Side-chain replacements in a minibinder against TRADD

The target is tumor necrosis factor receptor type 1-associated DEATH domain protein (TRADD).

Target sequence: MAAGSNGHEERVGSAYLFLESSIDKVVLSDVYAHPQKKVAVYRALRTALAESSQGPDVLQILKIHRSDPQLIMQLRFCGRQSCDRFLRAYREGALRATLQRCLAAALAQPSMLLQLELRAGAEQLDAWLTDEEHCVQTILAQKPDRLRDEELTELEDALSSLMVGSAGQSVNTGVTPAPSQSPAPSLLEEKPPPSTDQTFLFRGHPVVNRPLNLQDQQTFARSVGLKWRRVGRSLQRGCRALRDPVLDSLAYEYEREGLYEQAFQLLRRFVQAEGRRATLQRLVEALEENELTSLAEDLLGLVDSNSGLV

Starting binder sequence: SLEEFLRSALSFINDFIILFDFDEDDDDRAEEFKREMRENSDDPEAVERIFERFARIAERYRRRAERRR

Backbone model:
């Protein structure tokens, strides 16, 4: 019974699905750009993909590009089985049919006619659909190197609130705005956030404190390696959004994408939860707690002589 | 012909969107290039100038992609 586990390396793949309406009065790129219609269109796309893949967790939309007149959807596949299911639905026309129905409903159209194109990298897969192994291997050869776009994360949150809160949303009597979130006096959760103009000492050097930026996240993710979870536990003491279940979820959800992505997502969650209180000082302190002083020096620019080229 | 050049230029922009992982600002910029080219589709010098502006951006992305390898 040495290895009943199949949890070795499931490959993550990527493909792009191009969507264009054949109905001239409907331009999908313009419709998706419209704030009032964006959520409904995204919901339709998500629903159609979930129905066709038979697994909402194995196929994710990472980004939707508006490219007049089209929408171009970047999709992440987790494992071969998700590729197989998607490719079958695509080849058999089930995905196109579901997309047409969902978008017609979302846009209040009697019907939709869609032109679809599937690409993996530079290769258009539509001419190869009967060669299932070629399509699967081409998709799995494309390594998605991005997080889910922040816009899509916001859309997923909005849809989750709509699904749950639609029953509670009828509380519009102008009475109790939200009594359940007002027990502030009994919650001494956090000290006042540190000023972004404050300085702190790092090994005797004064350093200007500031909120974390994208480059800090990238530097951390590139170098922290296996210790990213330990850094996450140091950060959770001041950030409820990073409780153990979240750290476990990040480890599991991004396992196949690797340590860079897991670490990047950790800091992204930290920044999202703390806003301007997600500061350089807090990250540096967490790094020092975990004996990552060299990484702290890199973040602070104290040893970044190689990038000092003119 | 101008029409063939325009079609090729628009298709080239789509290739860059997917090959170089455009972010939202890049998408907006590419969409504006596509729209501007279409709006000037009867003026070959305008279309060429617009595509040349895009090509400078595309070259920056190509260099960035080479670093990530």
């Amino acid at each position: 019974m040495a290895a009943g586990s199949n949890g070795h390396e499931e490959r993550v793949g990527s493909a792009y699905l191009f969507l264009e309406s054949s109905i001239d009065k409907v331009v999908l790129s313009d419709v998706y750009a419209h704030p009032q219609k964006k959520v409904a269109v995204y919901r339709a796309l998500r629903t159609a993909l979930a129905e066709s893949s038979q697994g909402p967790d194995v196929l994710q939309i990472l980004k939707i590009h508006r490219s007049d007149p089209q929408l171009i959807m970047q999709l992440r596949f987790c494992g071969r089985q998700s590729c197989d299911r998607f490719l079958r639905a695509y080849r058999e026309g089930a995905l196109r049919a579901t997309l047409q129905r969902c978008l017609a409903a979302a846009l209040a159209q009697p019907s939709m006619l869609l032109q679809l194109e599937l690409r993996a990298g530079a290769e258009q897969l539509d001419a190869w659909l009967t060669d299932e192994e070629h399509c699967v291997q081409t998709i799995l050869a494309q390594k998605p190197d991005r997080l889910r776009d922040e816009e899509l994360t916001e859309l997923e949150d909005a849809l989750s609130s709509l699904m749950v809160g639609s029953a509670g949303q009828s509380v519009n009597t102008g009475v109790t705005p939200a009594p359940s979130q007002s027990p502030a006096p009994s919650l001494l959760e956090e000290k006042p956030p540190p000023s972004t103009d404050q300085t702190f000492l790092f090994r005797g050097h004064p350093v200007v404190n500031r909120p974390l930026n994208l480059q800090d996240q990238q530097t951390f993710a590139r170098s922290v390696g296996l210790k990213w979870r330990r850094v996450g536990r140091s950060l959770q003491r001041g950030c409820r959004a990073l409780r153990d279940p979240v750290l476990d979820s990040l480890a599991y959800e991004y396992e196949r994408e690797g340590l860079y992505e897991q670490a990047f997502q950790l800091l992204r969650r930290f920044v999202q939860a703390e806003g301007r209180r997600a500061t350089l000082q807090r990250l540096v302190e967490a790094l020092e707690e975990n004996e990552l002083t060299s990484l702290a020096e890199d973040l602070l620019g104290l040893v970044d002589s190689n990038s000092g080229l003119v | 012909s101008l029409e063939e050049f325009l079609r090729s230029a628009l298709s080239f922009i789509n290739d860059f969107i997917i090959l170089f992982d455009f972010d939202e600002d890049d998408d907006d910029r590419a969409e504006e290039f596509k729209r501007e080219m279409r709006e000037n589709s009867d003026d070959p010098e305008a279309v060429e100038r617009i595509f040349e502006r895009f090509a400078r951006i595309a070259e920056r992305y190509r260099r960035r992609a080479e670093r990530r390898r």

All structures and effects described here are computed predictions, not measurements, and may not reflect real binding.

The first design puts L19H/F20N into binder helix 1 and is predicted to bind more weakly than the starting sequence, our initial reference. Both hydrophobic side chains become polar, but neither binder is placed reliably on the target, so contacts offer no explanation.

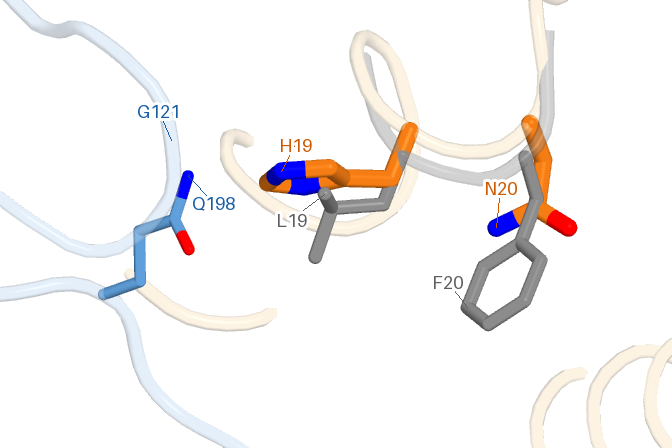
L19H/F20N near target G121 and Q198, with old side chains gray, new ones orange and target residues blue. Only one of the repeated predictions is pictured each time, with dashes for its possible hydrogen bonds; the discussion ignores those that don't recur across predictions.

With F20N alone, predicted affinity decreases. The placement remains uncertain; losing the aromatic ring may cost the binder some of its own packing.

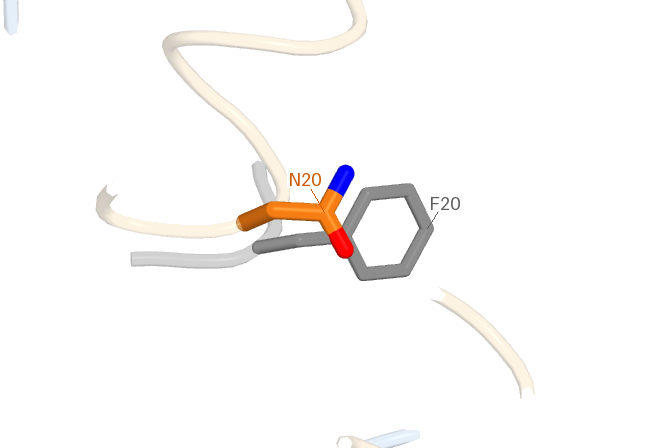
F20N, with no target residue close enough to draw.

N14H/I18W, also in helix 1, is predicted to be damaging. Both side chains grow into rings, but without a dependable pose I cannot say which matters.

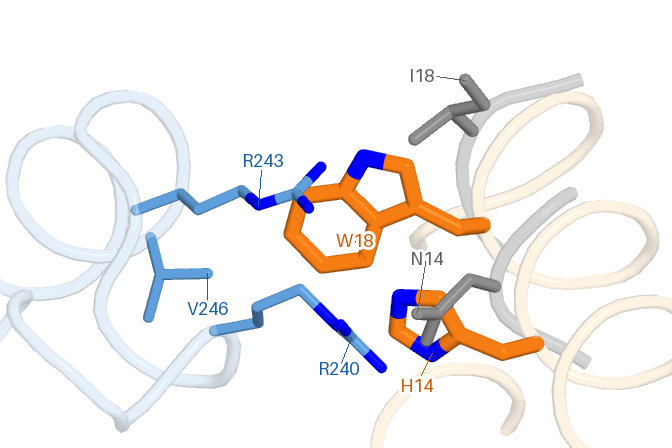
N14H/I18W with target R240, R243 and V246.

N14D/S41A is predicted to be advantageous and becomes the reference. The binder now has a defined position, with D14 lying against target F18 and I72 and hydrogen bonding to target S67, all on strands. A carboxylate is a good acceptor for a serine hydroxyl. Binder A41, in a loop, makes no lasting contact, although that alone does not exclude a contribution.

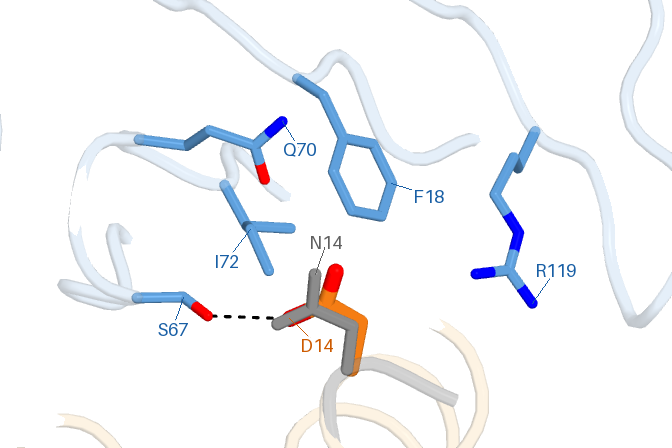
N14D with target F18, S67, Q70, I72 and R119.

For F22L, in the loop after binder helix 1, predicted affinity decreases sharply. The backbone of F22 hydrogen bonds to target K63 and H65, whereas the leucine variant has no reliable placement. Leucine has the same backbone groups, so the ring may act indirectly by shaping the loop.

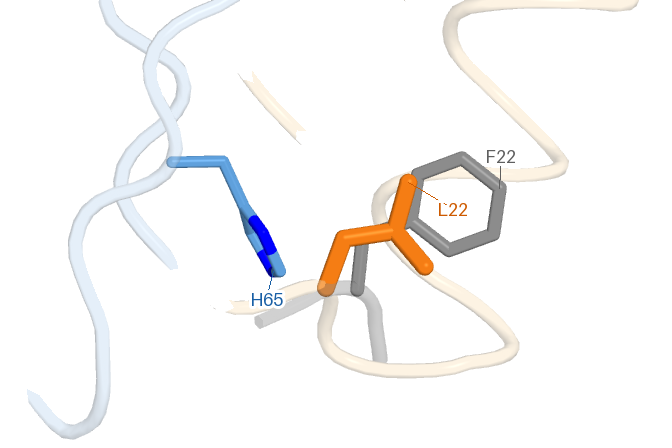
F22L beside target H65.

S11Q/D21Y is predicted to be very damaging. Binder S11, in helix 1, only grazes target R119, while D21, in the following loop, rests against target R146 and forms a salt bridge with it. Tyrosine cannot supply that charge, a plausible reason why the pose becomes uncertain, but the two replacements are not separated.

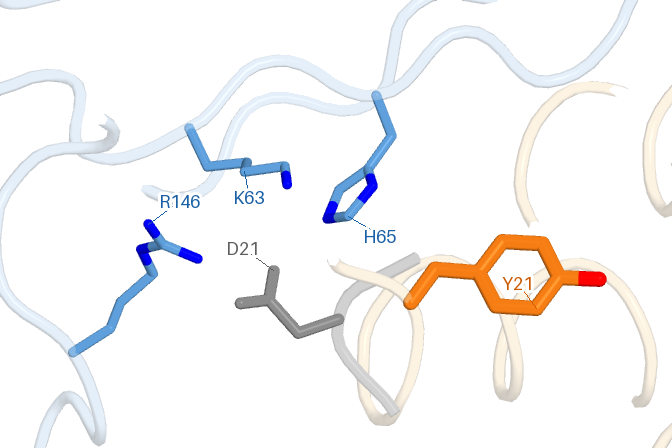
D21Y with target K63, H65 and R146.

The design carrying D14A/D21S/R38A is predicted to bind far more weakly. It removes the side chains that bond to target S67 and R146, together with R38 of binder helix 2, which pairs with the charge of target D68 and hydrogen bonds to its backbone. No convincing pose remains, and any of these losses could be responsible.

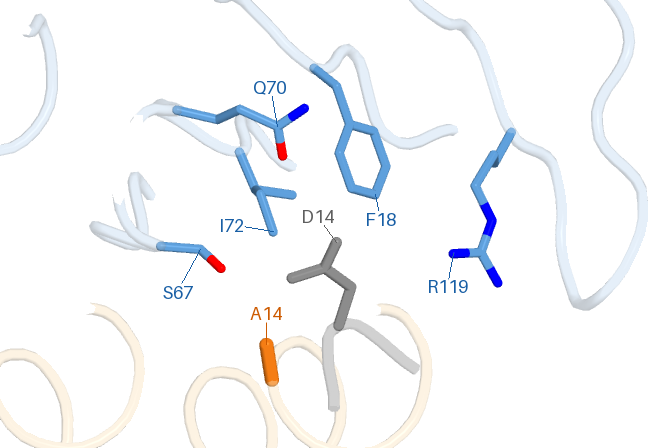
D14A with target F18, S67, Q70, I72 and R119.

Reverting one position with D14N causes a large decrease in predicted affinity. The defined pose disappears even though binder A41 is retained, so the earlier gain depends on D14. Asparagine is about the same size and can also hydrogen bond, which suggests that the negative charge matters, perhaps by strengthening the bond to target S67.

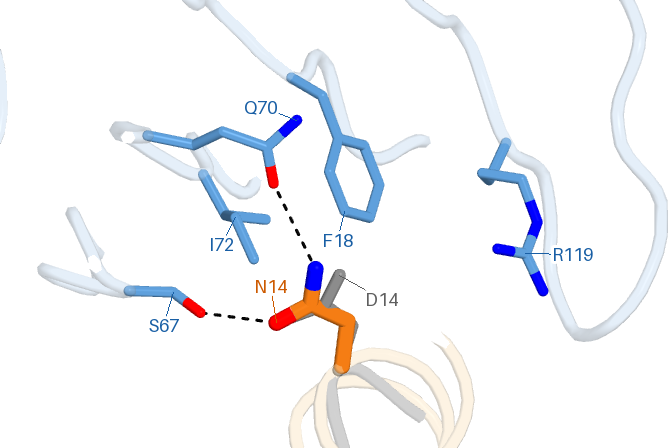
D14N with target F18, S67, Q70, I72 and R119.

S11Q/K34N/R35Y is predicted to be severely damaging. In helix 2 of the reference, K34 hydrogen bonds to target S67 and the backbone of D68, and R35 forms salt bridges with target D30 and D68. The variant cannot be placed with certainty. Removing positive charge opposite this acidic patch is a likely cause, though binder Q11 may also contribute.

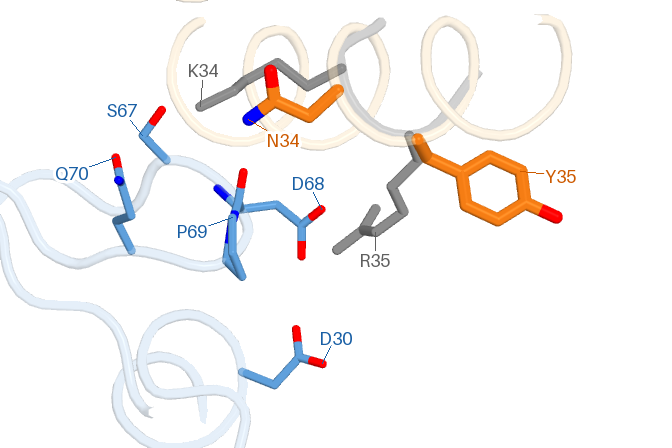
K34N/R35Y with target D30, S67, D68, P69 and Q70.

With F22A, the binder is predicted to bind much more weakly. As with leucine, the pose that allowed backbone bonds to target K63 and H65 is no longer secure. Neither aliphatic side chain substitutes for phenylalanine, consistent with a structural role for the ring.

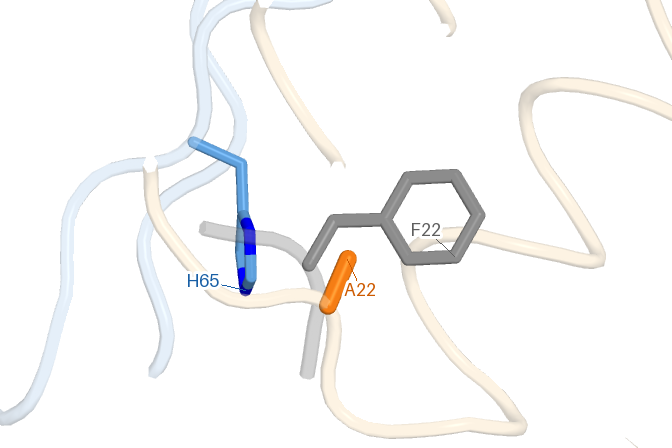
F22A beside target H65.

Predicted affinity decreases with S11N/D23E. Binder S11 and the loop residue D23 make only glancing contact with target R119 and K63, respectively, yet lengthening both leaves the placement uncertain. Such marginal contacts do not explain the result.

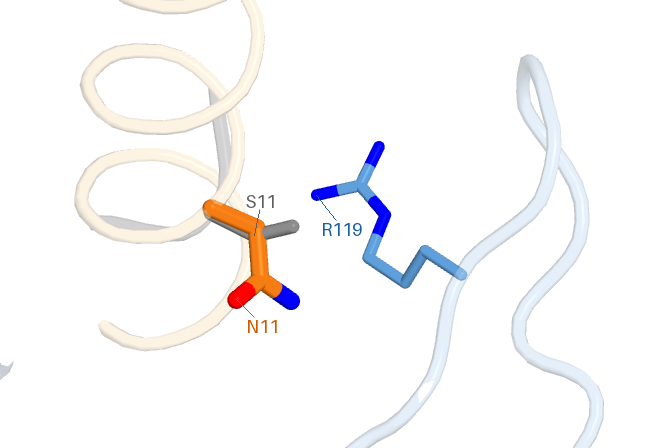
S11N beside target R119.

E31N, in binder helix 2, is predicted to be highly advantageous and gives the new reference. E31 hydrogen bonds to target S29 and forms a salt bridge with target R66, but also brings its charge close to target D30 and D68. In a shifted pose, the shorter, neutral N31 hydrogen bonds to the backbone of target R66 and D68 and nestles against S67 and D68. I infer that relief of repulsion, with a good fit to the backbone, outweighs the lost salt bridge.

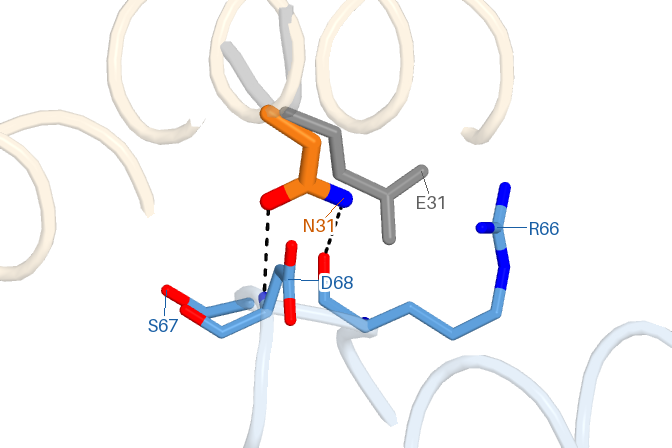
E31N with target R66, S67 and D68.

With L19H/D27T/R29E, predicted affinity increases, and all three replacements are carried forward. In binder helix 1, H19 brushes target D145, P192 and D197, where leucine had no regular contact. In helix 2, T27 leans on target R66 in place of the aspartate's hydrogen bond to its backbone, while position 29 stays out of contact.

The pose also shifts: binder F5 and S8 meet target P206, the backbone of binder F12 hydrogen bonds to target T199, and binder F22 gives up its bond to target H65. This added engagement of helix 1 may explain the gain, but no single replacement can be credited.

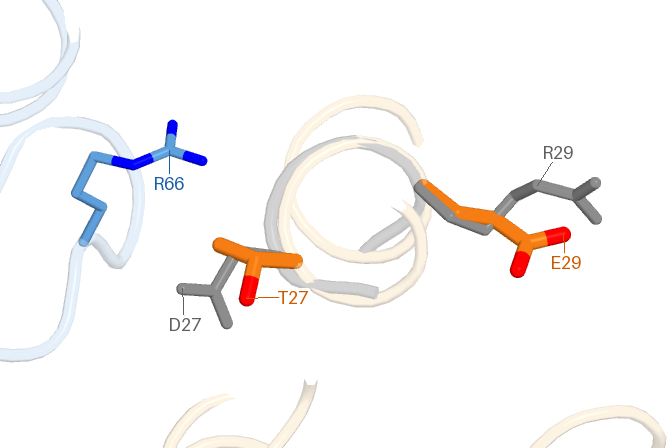
D27T/R29E with target R66.

S1Q/R38Q/F51Y is predicted to bind more weakly than this reference, and adopts a different pose. Binder position 1 is out of contact either way. Q38 keeps the hydrogen bond to the backbone of target D68 but loses the salt bridge. In binder helix 3, F51 sits against target L201 and P206, whereas Y51 finds no stable partner. A hydroxyl may suit that nonpolar patch poorly, though the lost charge could matter as much.

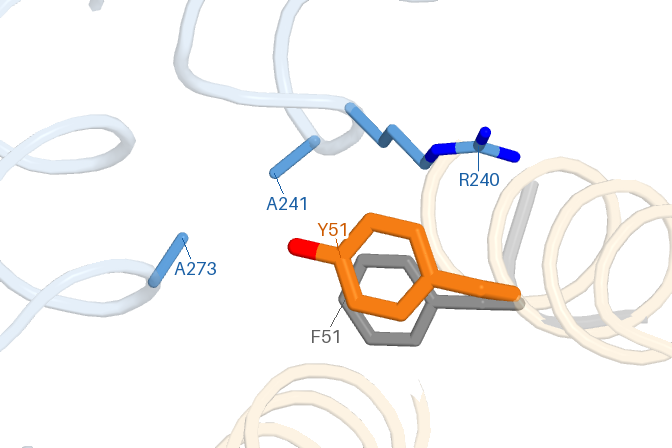
F51Y with target R240, A241 and A273.

D15E/E24N is predicted to be damaging. In binder helix 1, D15 forms a salt bridge with target R119 and hydrogen bonds to target T199 and the backbone of Q198 and T199. The longer E15 keeps only the salt bridge. In helix 2, N24 avoids the nearby like charge of target E151 but trades a salt bridge with target R66 for a hydrogen bond. The pose shifts, and the contacts gained by binder F5, S8 and F12 are lost. Aspartate's short reach may help seat helix 1, although it is not tested separately.

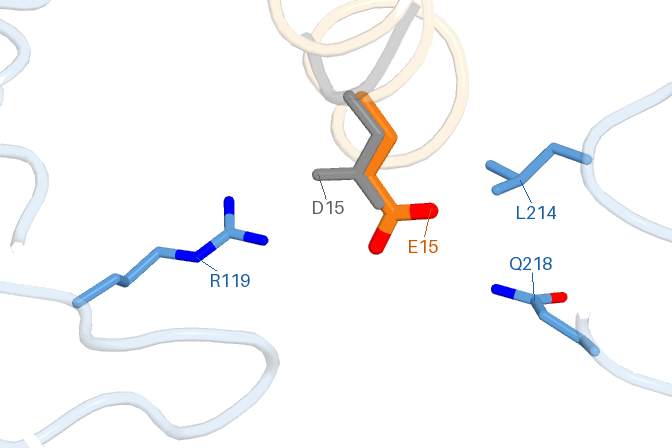
D15E with target R119, L214 and Q218.

For S11D/F20N/D43S, predicted affinity decreases. Binder S11 only skims target T199 and D11 loses that touch, while position 20 and loop position 43 have no persistent contact before or after. Again the pose shifts and the contacts gained by binder F5, S8 and F12 disappear. The effect appears indirect, and the replaced residues' own contacts do not account for it.

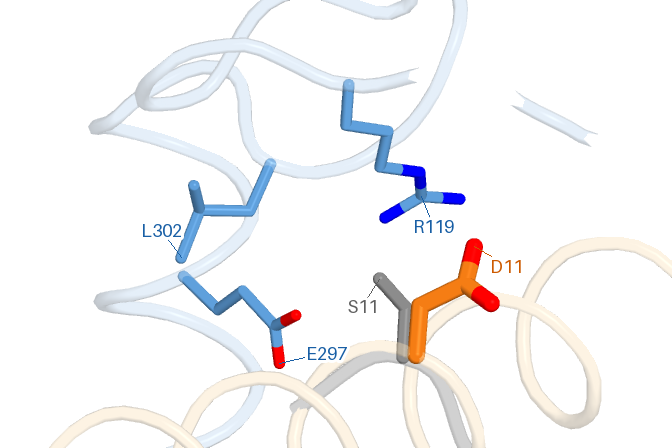
S11D with target R119, E297 and L302.

The best design overall therefore carries N14D/L19H/D27T/R29E/E31N/S41A. It is predicted to bind far more tightly than the starting sequence, with a confidently modelled interface.

Final binder sequence: SLEEFLRSALSFIDDFIIHFDFDEDDTDEANEFKREMRENADDPEAVERIFERFARIAERYRRRAERRR

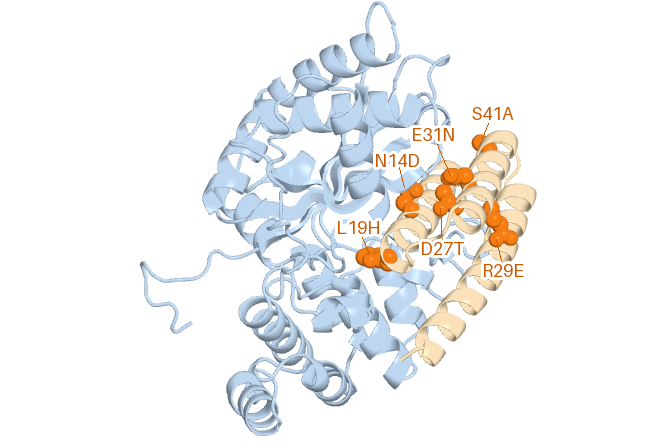
The final complex, with the target pale blue, the binder pale orange and side chains that differ from the start as orange spheres.

Against this target, the predictions favor short acidic side chains on binder helix 1: D14 at target S67, and D15 at target R119 and T199. Around them, binder I17 lies against target H65 and S67, I18 covers target Y16 and I72, and F5, F12 and F51 supply nonpolar surface for target L201 and P206.

Elsewhere they favor matched charges. Binder D21 meets target K63 and R146, E24 and D28 meet target R66, and E66 and R69 meet target K191 and E190. Around target D68, the preferred arrangement is a neutral amide at binder position 31, with basic K34, R35 and R38 alongside.

The clearest things to avoid, each isolated by a single replacement, are an acid at binder position 31, loss of the charge at 14, and loss of the ring at 22. Combined replacements give more tentative warnings against removing the charges at 21, 24, 34, 35 and 38, enlarging 11 or 15, or making 51 more polar. Even F20, which lacks a regular target contact, is best kept, since every design replacing it with asparagine is predicted to bind more weakly.